User: Which surface of Mini-ribonuclease 3 from Bacillota does this 93-residue minibinder cover?

Target: MLREYPAVVLAYIGDAVFELLVRTHIVTAGPRKVSDIHHDTVELVKAQTQAQLTRQLYHELSEAEQDIVRRGRNAKSTPPRHADPEDYQLSTGFEALLGYLYLKGDEERLLYLVNQALSEF

Starting binder: SALLDELAKLAARMTEDFDEVDEAIEDGDEDFESEDDVEEEFEEFDEELDDIAEESEDDDDADEVIFIVEELKRLRRRMLEFFAELLRLRRAS

In silico complex, binder last:
């Protein structure tokens, strides 16, 4: 079962998937200067932003999805010194959830969660 | 397993390289003027993924490793598609 995969694998895949989907959305949303894409992406992929989104969405997650988030919170070892440890852990949980959905092939659910992040941008 | 850990590290490296190449293209770096330039940069990951899949043949985790290898290869291809679009936008601007 994908839920039994190491949470660190899920989190790193989810990080990559989120970066790709966010940048793809920004590029396809309309005309803009190419030089603005990286700057706009950085704000959306920050651990603080991901943690805030996860807190807002948590009660909408299924029991299986909540389990993945909880397992993912401890997947990466030491947070950066400046990072709020709870924000870092929760962002890792969010990334693990995205990786799980990506590998499961649940594109509709994956895009729903990513679009929640994008709606605040 | 050790191979699943290697796959996690490879995914992290792909993400770092994805960010670096995106910034380089946005800055107009001459090293990344065409889709071929970007594909050369990411070719190492495809080779490493093949190596990990071969190493897994007698591993208890072989099915899981092969599955993740194929998904990371697919993710790599999607990253290349993103860069193709980014380069097209740069040329049009």
């Amino acid at each position: 079962m994908l839920r039994e995969y190491p949470a660190v694998v899920l989190a790193y895949i989810g990080d990559a998937v989120f970066e790709l989907l966010v940048r793809t959305h920004i590029v396809t949303a309309g005309p803009r200067k190419v030089s603005d894409i990286h700057h706009d992406t950085v704000e959306l992929v920050k651990a603080q932003t991901q943690a805030q989104l996860t807190r807002q969405l948590y009660h909408e997650l299924s029991e299986a999805e909540q389990d993945i988030v909880r397992r993912g919170r401890n997947a990466k070892s030491t947070p950066p010194r400046h990072a709020d440890p709870e924000d870092y852990q929760l962002s890792t949980g969010f990334e693990a959830l995205l990786g799980y959905l990506y590998l499961k092939g649940d594109e509709e659910r994956l895009l729903y969660l990513v679009n929640q992040a994008l709606s605040e941008f | 397993s050790a191979l699943l850990d290697e796959l996690a590290k490879l995914a992290a490296r792909m993400t770092e390289d994805f960010d670096e190449v995106d910034e380089a293209i946005e800055d107009g770096d001459e090293d990344f003027e065409s889709e071929d330039d970007v594909e050369e940069e990411f070719e190492e990951f495809d080779e490493e993924l093949d190596d990990i899949a071969e190493e897994s043949e007698d591993d208890d985790d072989a099915d899981e490793v092969i599955f993740i290898v194929e998904e990371l290869k697919r993710l790599r291809r999607r990253m290349l598609e993103f860069f193709a679009e980014l380069l097209r936008l740069r040329r049009a601007s």

Expert: Binder helices 1 and 3 cover a mostly helical surface, running from the target's Y5 and P6, past Y12, V17, L20 and R23, to V34 and H38, with Y102 and L103 alongside. All structures and binding effects here are a model's predictions, plausible but unmeasured.

User: Binder F82, in helix 3, rests on target R23, T24 and V27. What does F82Y do?

Expert: Predicted affinity falls sharply. Tyrosine keeps those neighbours and adds L20, but helix 1 loses contacts with target P6, Y12 and E19. The hydroxyl may shift how this design sits.

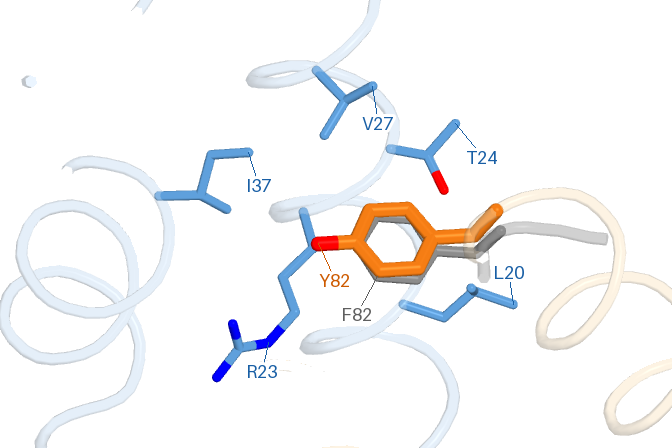
F82Y near target L20, R23, T24 and V27, with the old side chain gray, the new one orange and target residues blue. Here and below, any dashes link polar atoms that lie close in one sampled model; some don't hold up in repeat predictions, and the text doesn't count them.

User: In helix 1, A8 touches target V9, A12 touches Y12, and D19 pairs with R23 beside the like-charged E19. How about A8I/A12E/D19W?

Expert: The mutant badly underperforms in silico, with no reliable binding mode. Larger side chains may crowd the helix, and tryptophan cannot form the salt bridge, but no single replacement can be blamed.

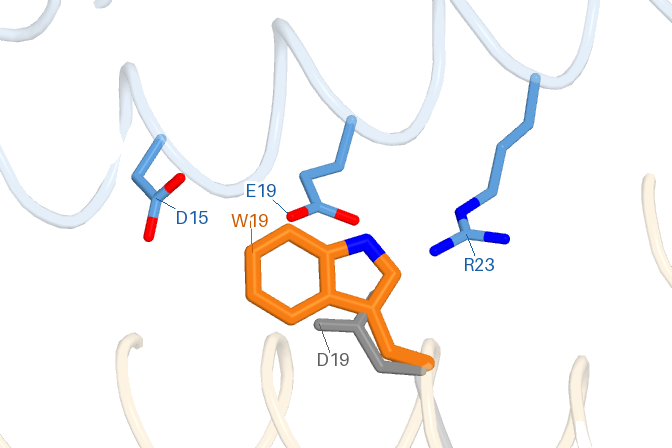
D19W overlaid on the earlier pose, beside target D15, E19 and R23.

User: And F67L/I68V/R90I? In helix 3, F67 contacts target L2, Y5 and L103, I68 contacts Y5, and R90 grazes V34.

Expert: Predicted affinity drops steeply, and the binder's placement becomes uncertain. Shrinking both residues over Y5 could loosen the packing, though R90I may also contribute.

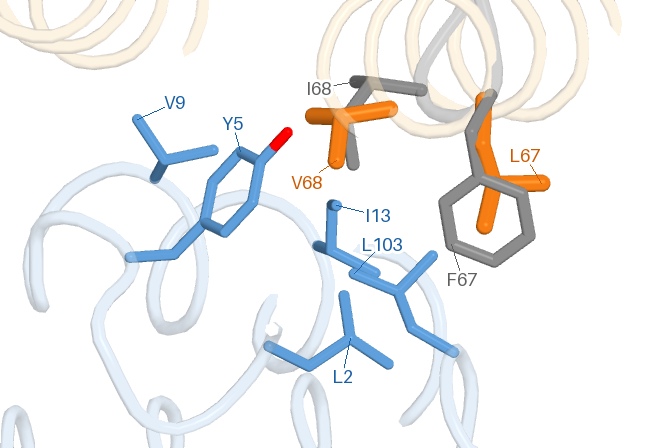
F67L and I68V near target L2, Y5, V9 and L103.

User: What if F82L replaces the ring lying on target R23, T24 and V27?

Expert: That is expected to reduce affinity greatly. No convincing complex emerges, perhaps because leucine lacks the broad, flat face needed to span these residues.

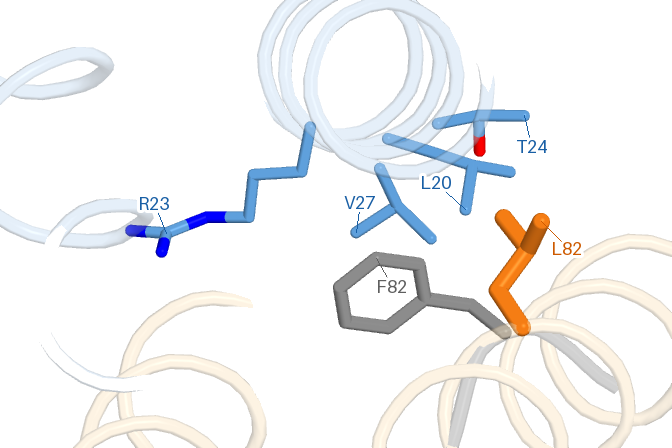
F82L overlaid on the earlier pose, with target L20, R23, T24 and V27.

User: E64, in helix 3, lies against target Y5. What about E64M?

Expert: Predicted affinity rises, making this the best design so far. Methionine still touches Y5, and binder R78 gains a salt bridge to target E107. A flexible nonpolar chain probably suits the aromatic ring better than a carboxylate does.

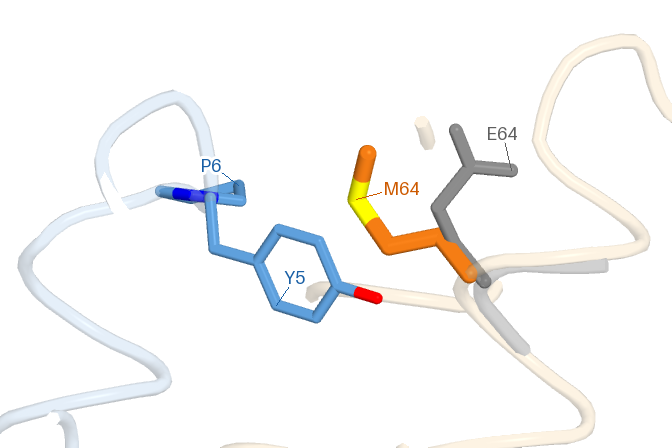
E64M beside target Y5 and P6.

User: With M64 kept, what does T15S/R78N/E85K do? T15 touches target A16, R78 pairs with E107, and E85 brushes V27.

Expert: It underperforms the best design so far in silico. S15 still meets A16, N78 only skims L20 and Y102, and K85 has no lasting contact. The lost salt bridge or threonine methyl might matter, but their effects cannot be separated.

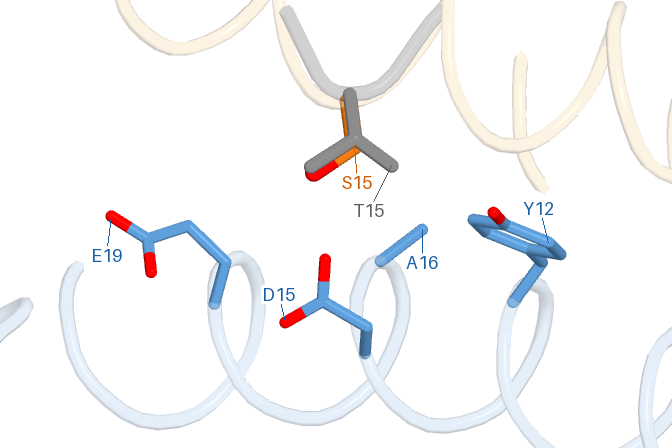
T15S among target Y12, D15, A16 and E19.

User: Binder R74 now only grazes target Y102. Does R74E matter?

Expert: Predicted affinity is essentially unchanged, so arginine stays. Glutamate also grazes Y102, while binder R78 trades target E107 for L20. Position 74 seems too peripheral for its charge to count.

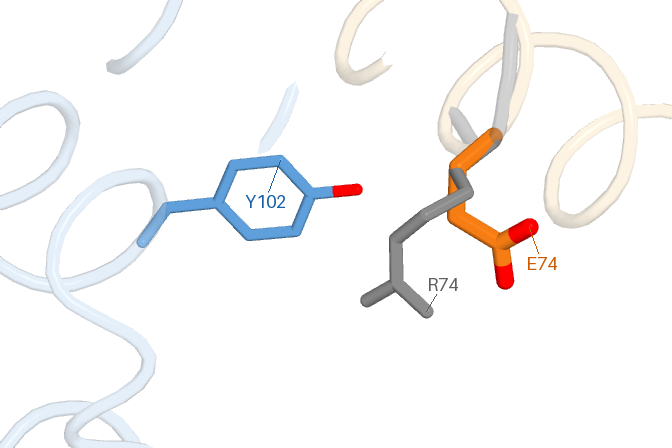
R74E next to target Y102.

User: L86, late in helix 3, sits against target V34. How does L86R fare?

Expert: Predicted affinity decreases drastically, and the model cannot place the binder with confidence. A long, charged side chain is probably a poor partner for this nonpolar patch.

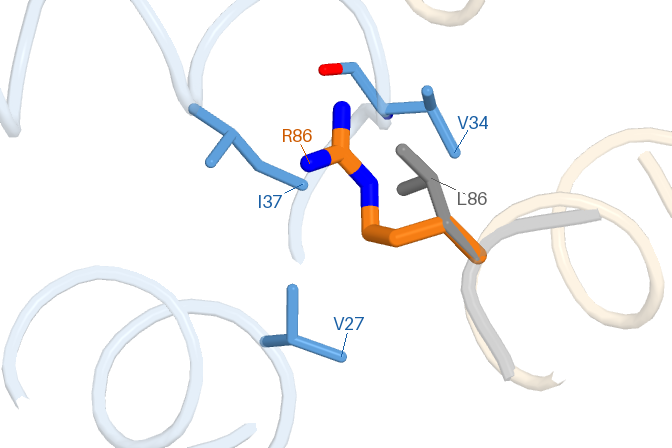
L86R overlaid on the earlier pose, near target V27, V34 and I37.

User: Binder L75 meets target V17 in the middle of the interface. What happens with L75W?

Expert: The mutant underperforms by a wide margin in silico and has no dependable pose. Tryptophan is hydrophobic too, but likely too bulky for the space between the helices.

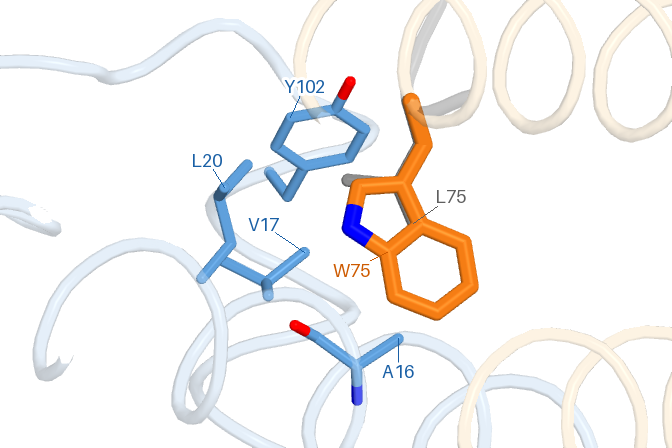
L75W overlaid on the earlier pose, among target A16, V17, L20 and Y102.

User: F18, in helix 1, covers target E19, L20 and R23. What about F18K?

Expert: Lysine is expected to reduce affinity severely, leaving no well-defined complex. It could in principle pair with E19, but it probably cannot replace the ring's packing against L20 and the stems of the charged residues.

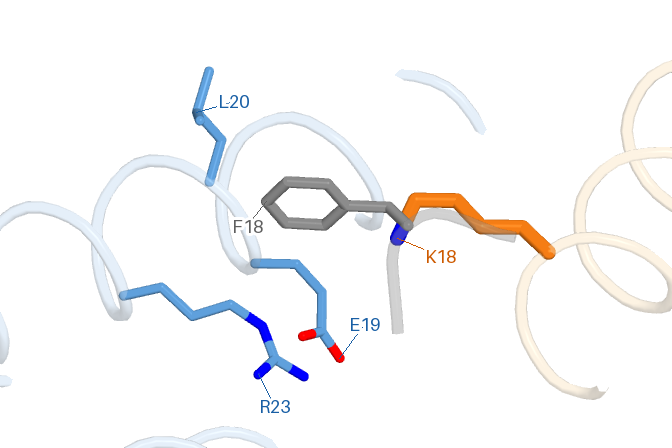
F18K overlaid on the earlier pose, facing target E19, L20 and R23.

User: And L72N/L75Q/E85R? L75 contacts target V17, while L72 and E85 lightly touch I13 and V27, respectively.

Expert: Predicted affinity plunges, and no trustworthy arrangement is found. Burying polar amides on a hydrophobic surface is a likely cost, although the replacements are not tested separately.

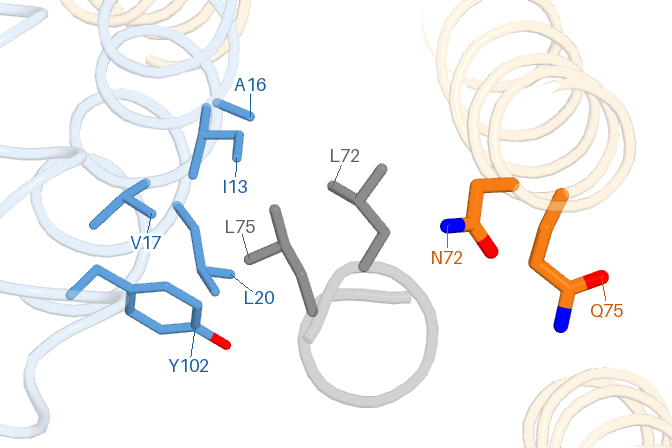
L72N and L75Q overlaid on the earlier pose, near target I13, V17, L20 and Y102.

User: Binder D22 leans on target R23 and forms a salt bridge with it. What does D22S do?

Expert: It performs about equally in silico and is not kept. Serine touches R23 without the charge pairing, which suggests that this salt bridge adds little.

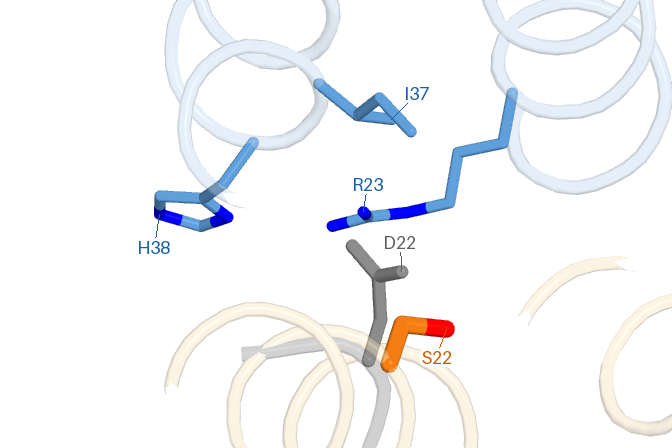
D22S near target R23, I37 and H38.

User: L4, at the start of helix 1, touches target P6. How about L4F?

Expert: This is expected to enhance affinity, and the mutant becomes the best design so far. Phenylalanine reaches V9 as well as P6, plausibly covering more nonpolar surface. The binder backbone at 71 and 75 also gains hydrogen bonds to target Y102.

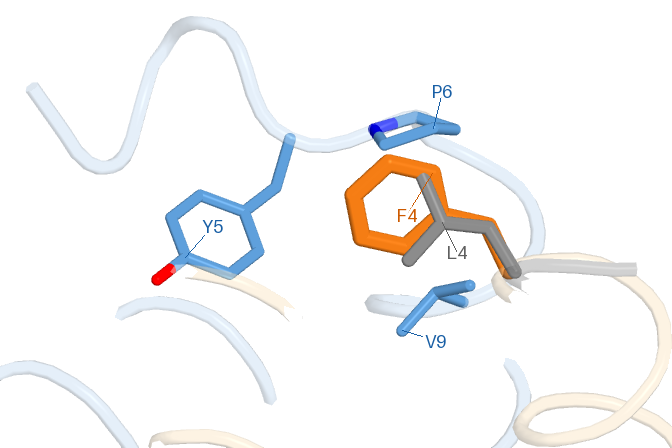
L4F beside target Y5, P6 and V9.

User: With F4 and M64 in place, what does F18N do to the contact with target E19, L20 and R23?

Expert: Predicted affinity falls a long way, and the binding mode is unresolved. Like lysine, asparagine removes the ring, supporting the idea that this site needs a large nonpolar face.

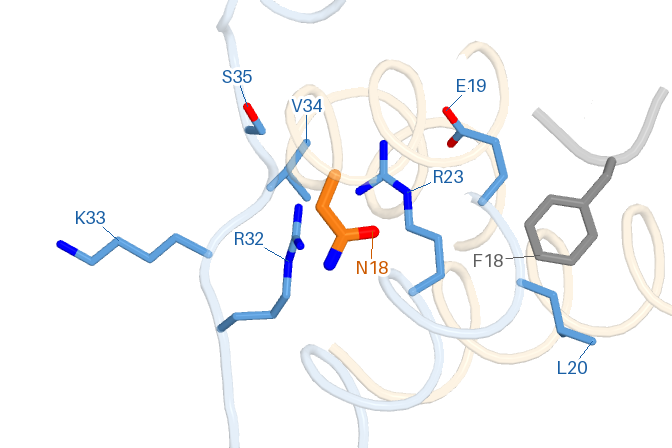
F18N overlaid on the earlier pose, with target E19, L20, R23 and V34.

User: What about F4A/F67H/E71K? F4 covers target P6 and V9, F67 and E71 touch L103, and E71's backbone hydrogen-bonds to Y102.

Expert: Predicted affinity holds level, so none is adopted. A4 touches Y5 and P6, H67 hydrogen-bonds to L103's backbone, and K71 keeps the Y102 bond while contacting Y102 and L103. These contacts may offset the loss of the ring at 4.

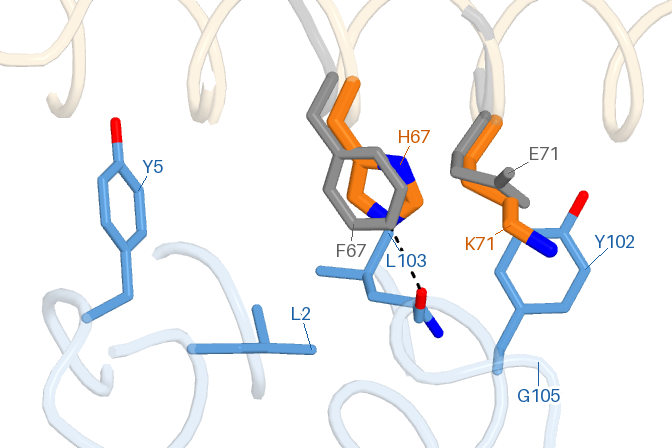
F67H and E71K near target Y5, Y102 and L103.

User: In the best design so far, R74 rests against target Y102. What does R74E do here?

Expert: There is no appreciable change in predicted affinity, and R74 remains. Glutamate makes only a glancing contact, and binder E71 loses its backbone hydrogen bond to Y102. Neither interaction appears decisive.

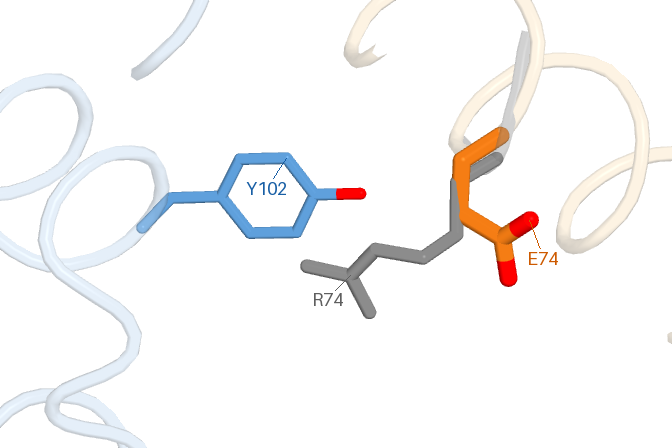
R74E alongside target Y102.

User: How does D22S/F67H/F82Y fare? D22 pairs with target R23, F67 touches L103, and F82 covers L20, R23, T24 and V27.

Expert: It outperforms the best design so far in silico and takes its place. H67 contacts target Y5 and L103, hydrogen-bonding to Y5 and to L103's backbone. Y82 keeps the same neighbours, and S22 only brushes R23, which gains salt bridges from binder D19 and E26. Binder E23 also reaches target H38.

The new polar contacts may help, but no replacement earns the credit alone. On earlier designs, D22S was neutral and F82Y strongly unfavorable, so context evidently matters.

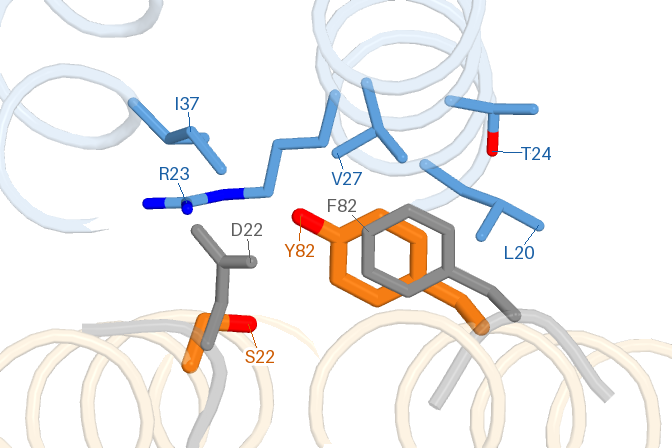
D22S and F82Y around target L20, R23, T24, V27 and I37.

User: On that design, R78 forms a salt bridge with target E107. What about R78L?

Expert: Predicted affinity stays about the same, so R78 is retained. Leucine settles against target L20 instead, while binder L75 loses its packing against Y102. Nonpolar contact may compensate for the salt bridge, something the earlier asparagine could hardly offer.

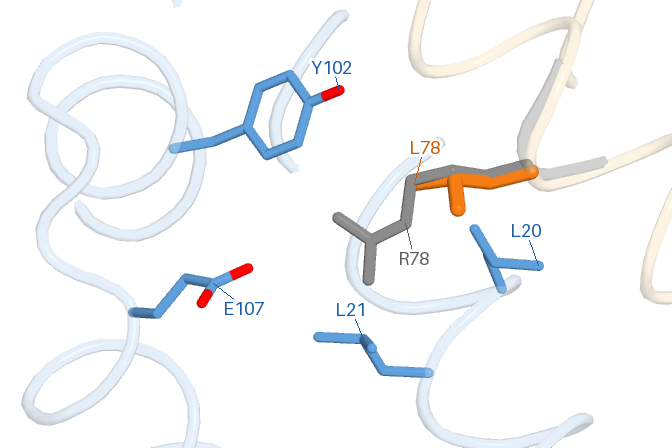
R78L among target L20, L21, Y102 and E107.

User: Binder E71 lies against target Y102 and L103. What does E71K do alone?

Expert: The mutant is on a par in silico and is not carried forward. Lysine keeps both contacts and adds hydrogen bonds with Y102, but binder H67 loses its bond to target Y5. Either side chain can probably pack through its aliphatic stem, whatever its charge.

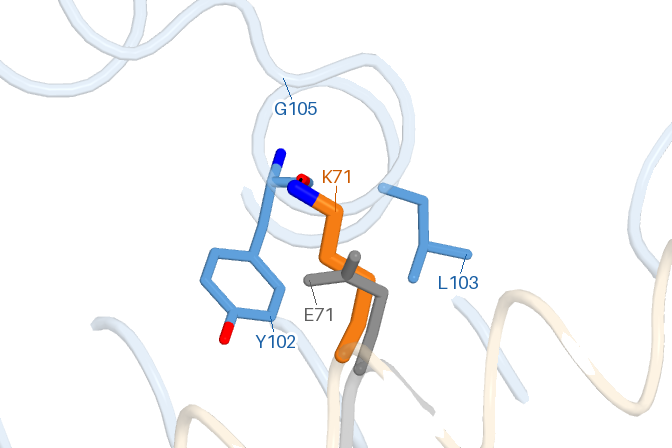
E71K beside target Y102, L103 and G105.

User: Which design is best overall?

Expert: The one carrying L4F/D22S/E64M/F67H/F82Y. Its predicted affinity is far above the starting design's, and its interface is modelled with confidence.

Final binder: SALFDELAKLAARMTEDFDEVSEAIEDGDEDFESEDDVEEEFEEFDEELDDIAEESEDDDDADMVIHIVEELKRLRRRMLEYFAELLRLRRAS

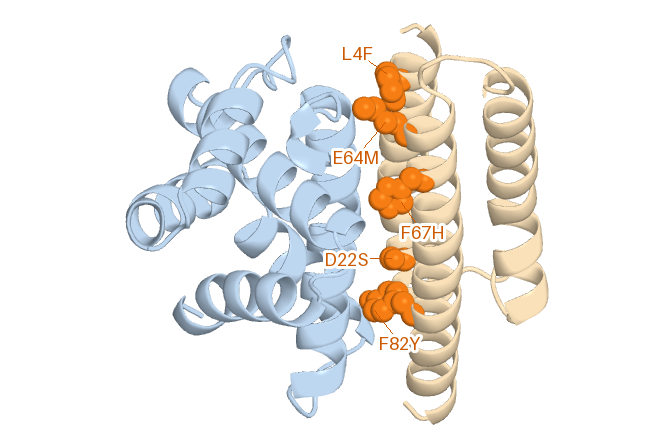
The final complex, with the target pale blue, the binder pale orange and side chains that differ from the start as orange spheres.

User: What does this target want from a binder?

Expert: The predictions favor well-fitted hydrophobic packing: an aromatic ring at binder 18 over target E19, L20 and R23, another at 82 over L20, R23, T24 and V27, and leucine at 75 against V17 and Y102. Tyrosine at 82 is favored only in the final combination.

Around target Y5, P6 and V9, they favor phenylalanine at binder 4 and methionine at 64, with histidine at 67 offering hydrogen bonds as part of that combination. Binder 22, 71, 74 and 78 tolerate the single replacements tried, so their individual charges seem secondary.

They argue against polar side chains at 18, tryptophan at 75, leucine at 82 and arginine at 86. Less certainly, since these changes come in groups, they discourage enlarging 8, 12 and 19, shrinking 67 and 68 together, or making 72 and 75 polar.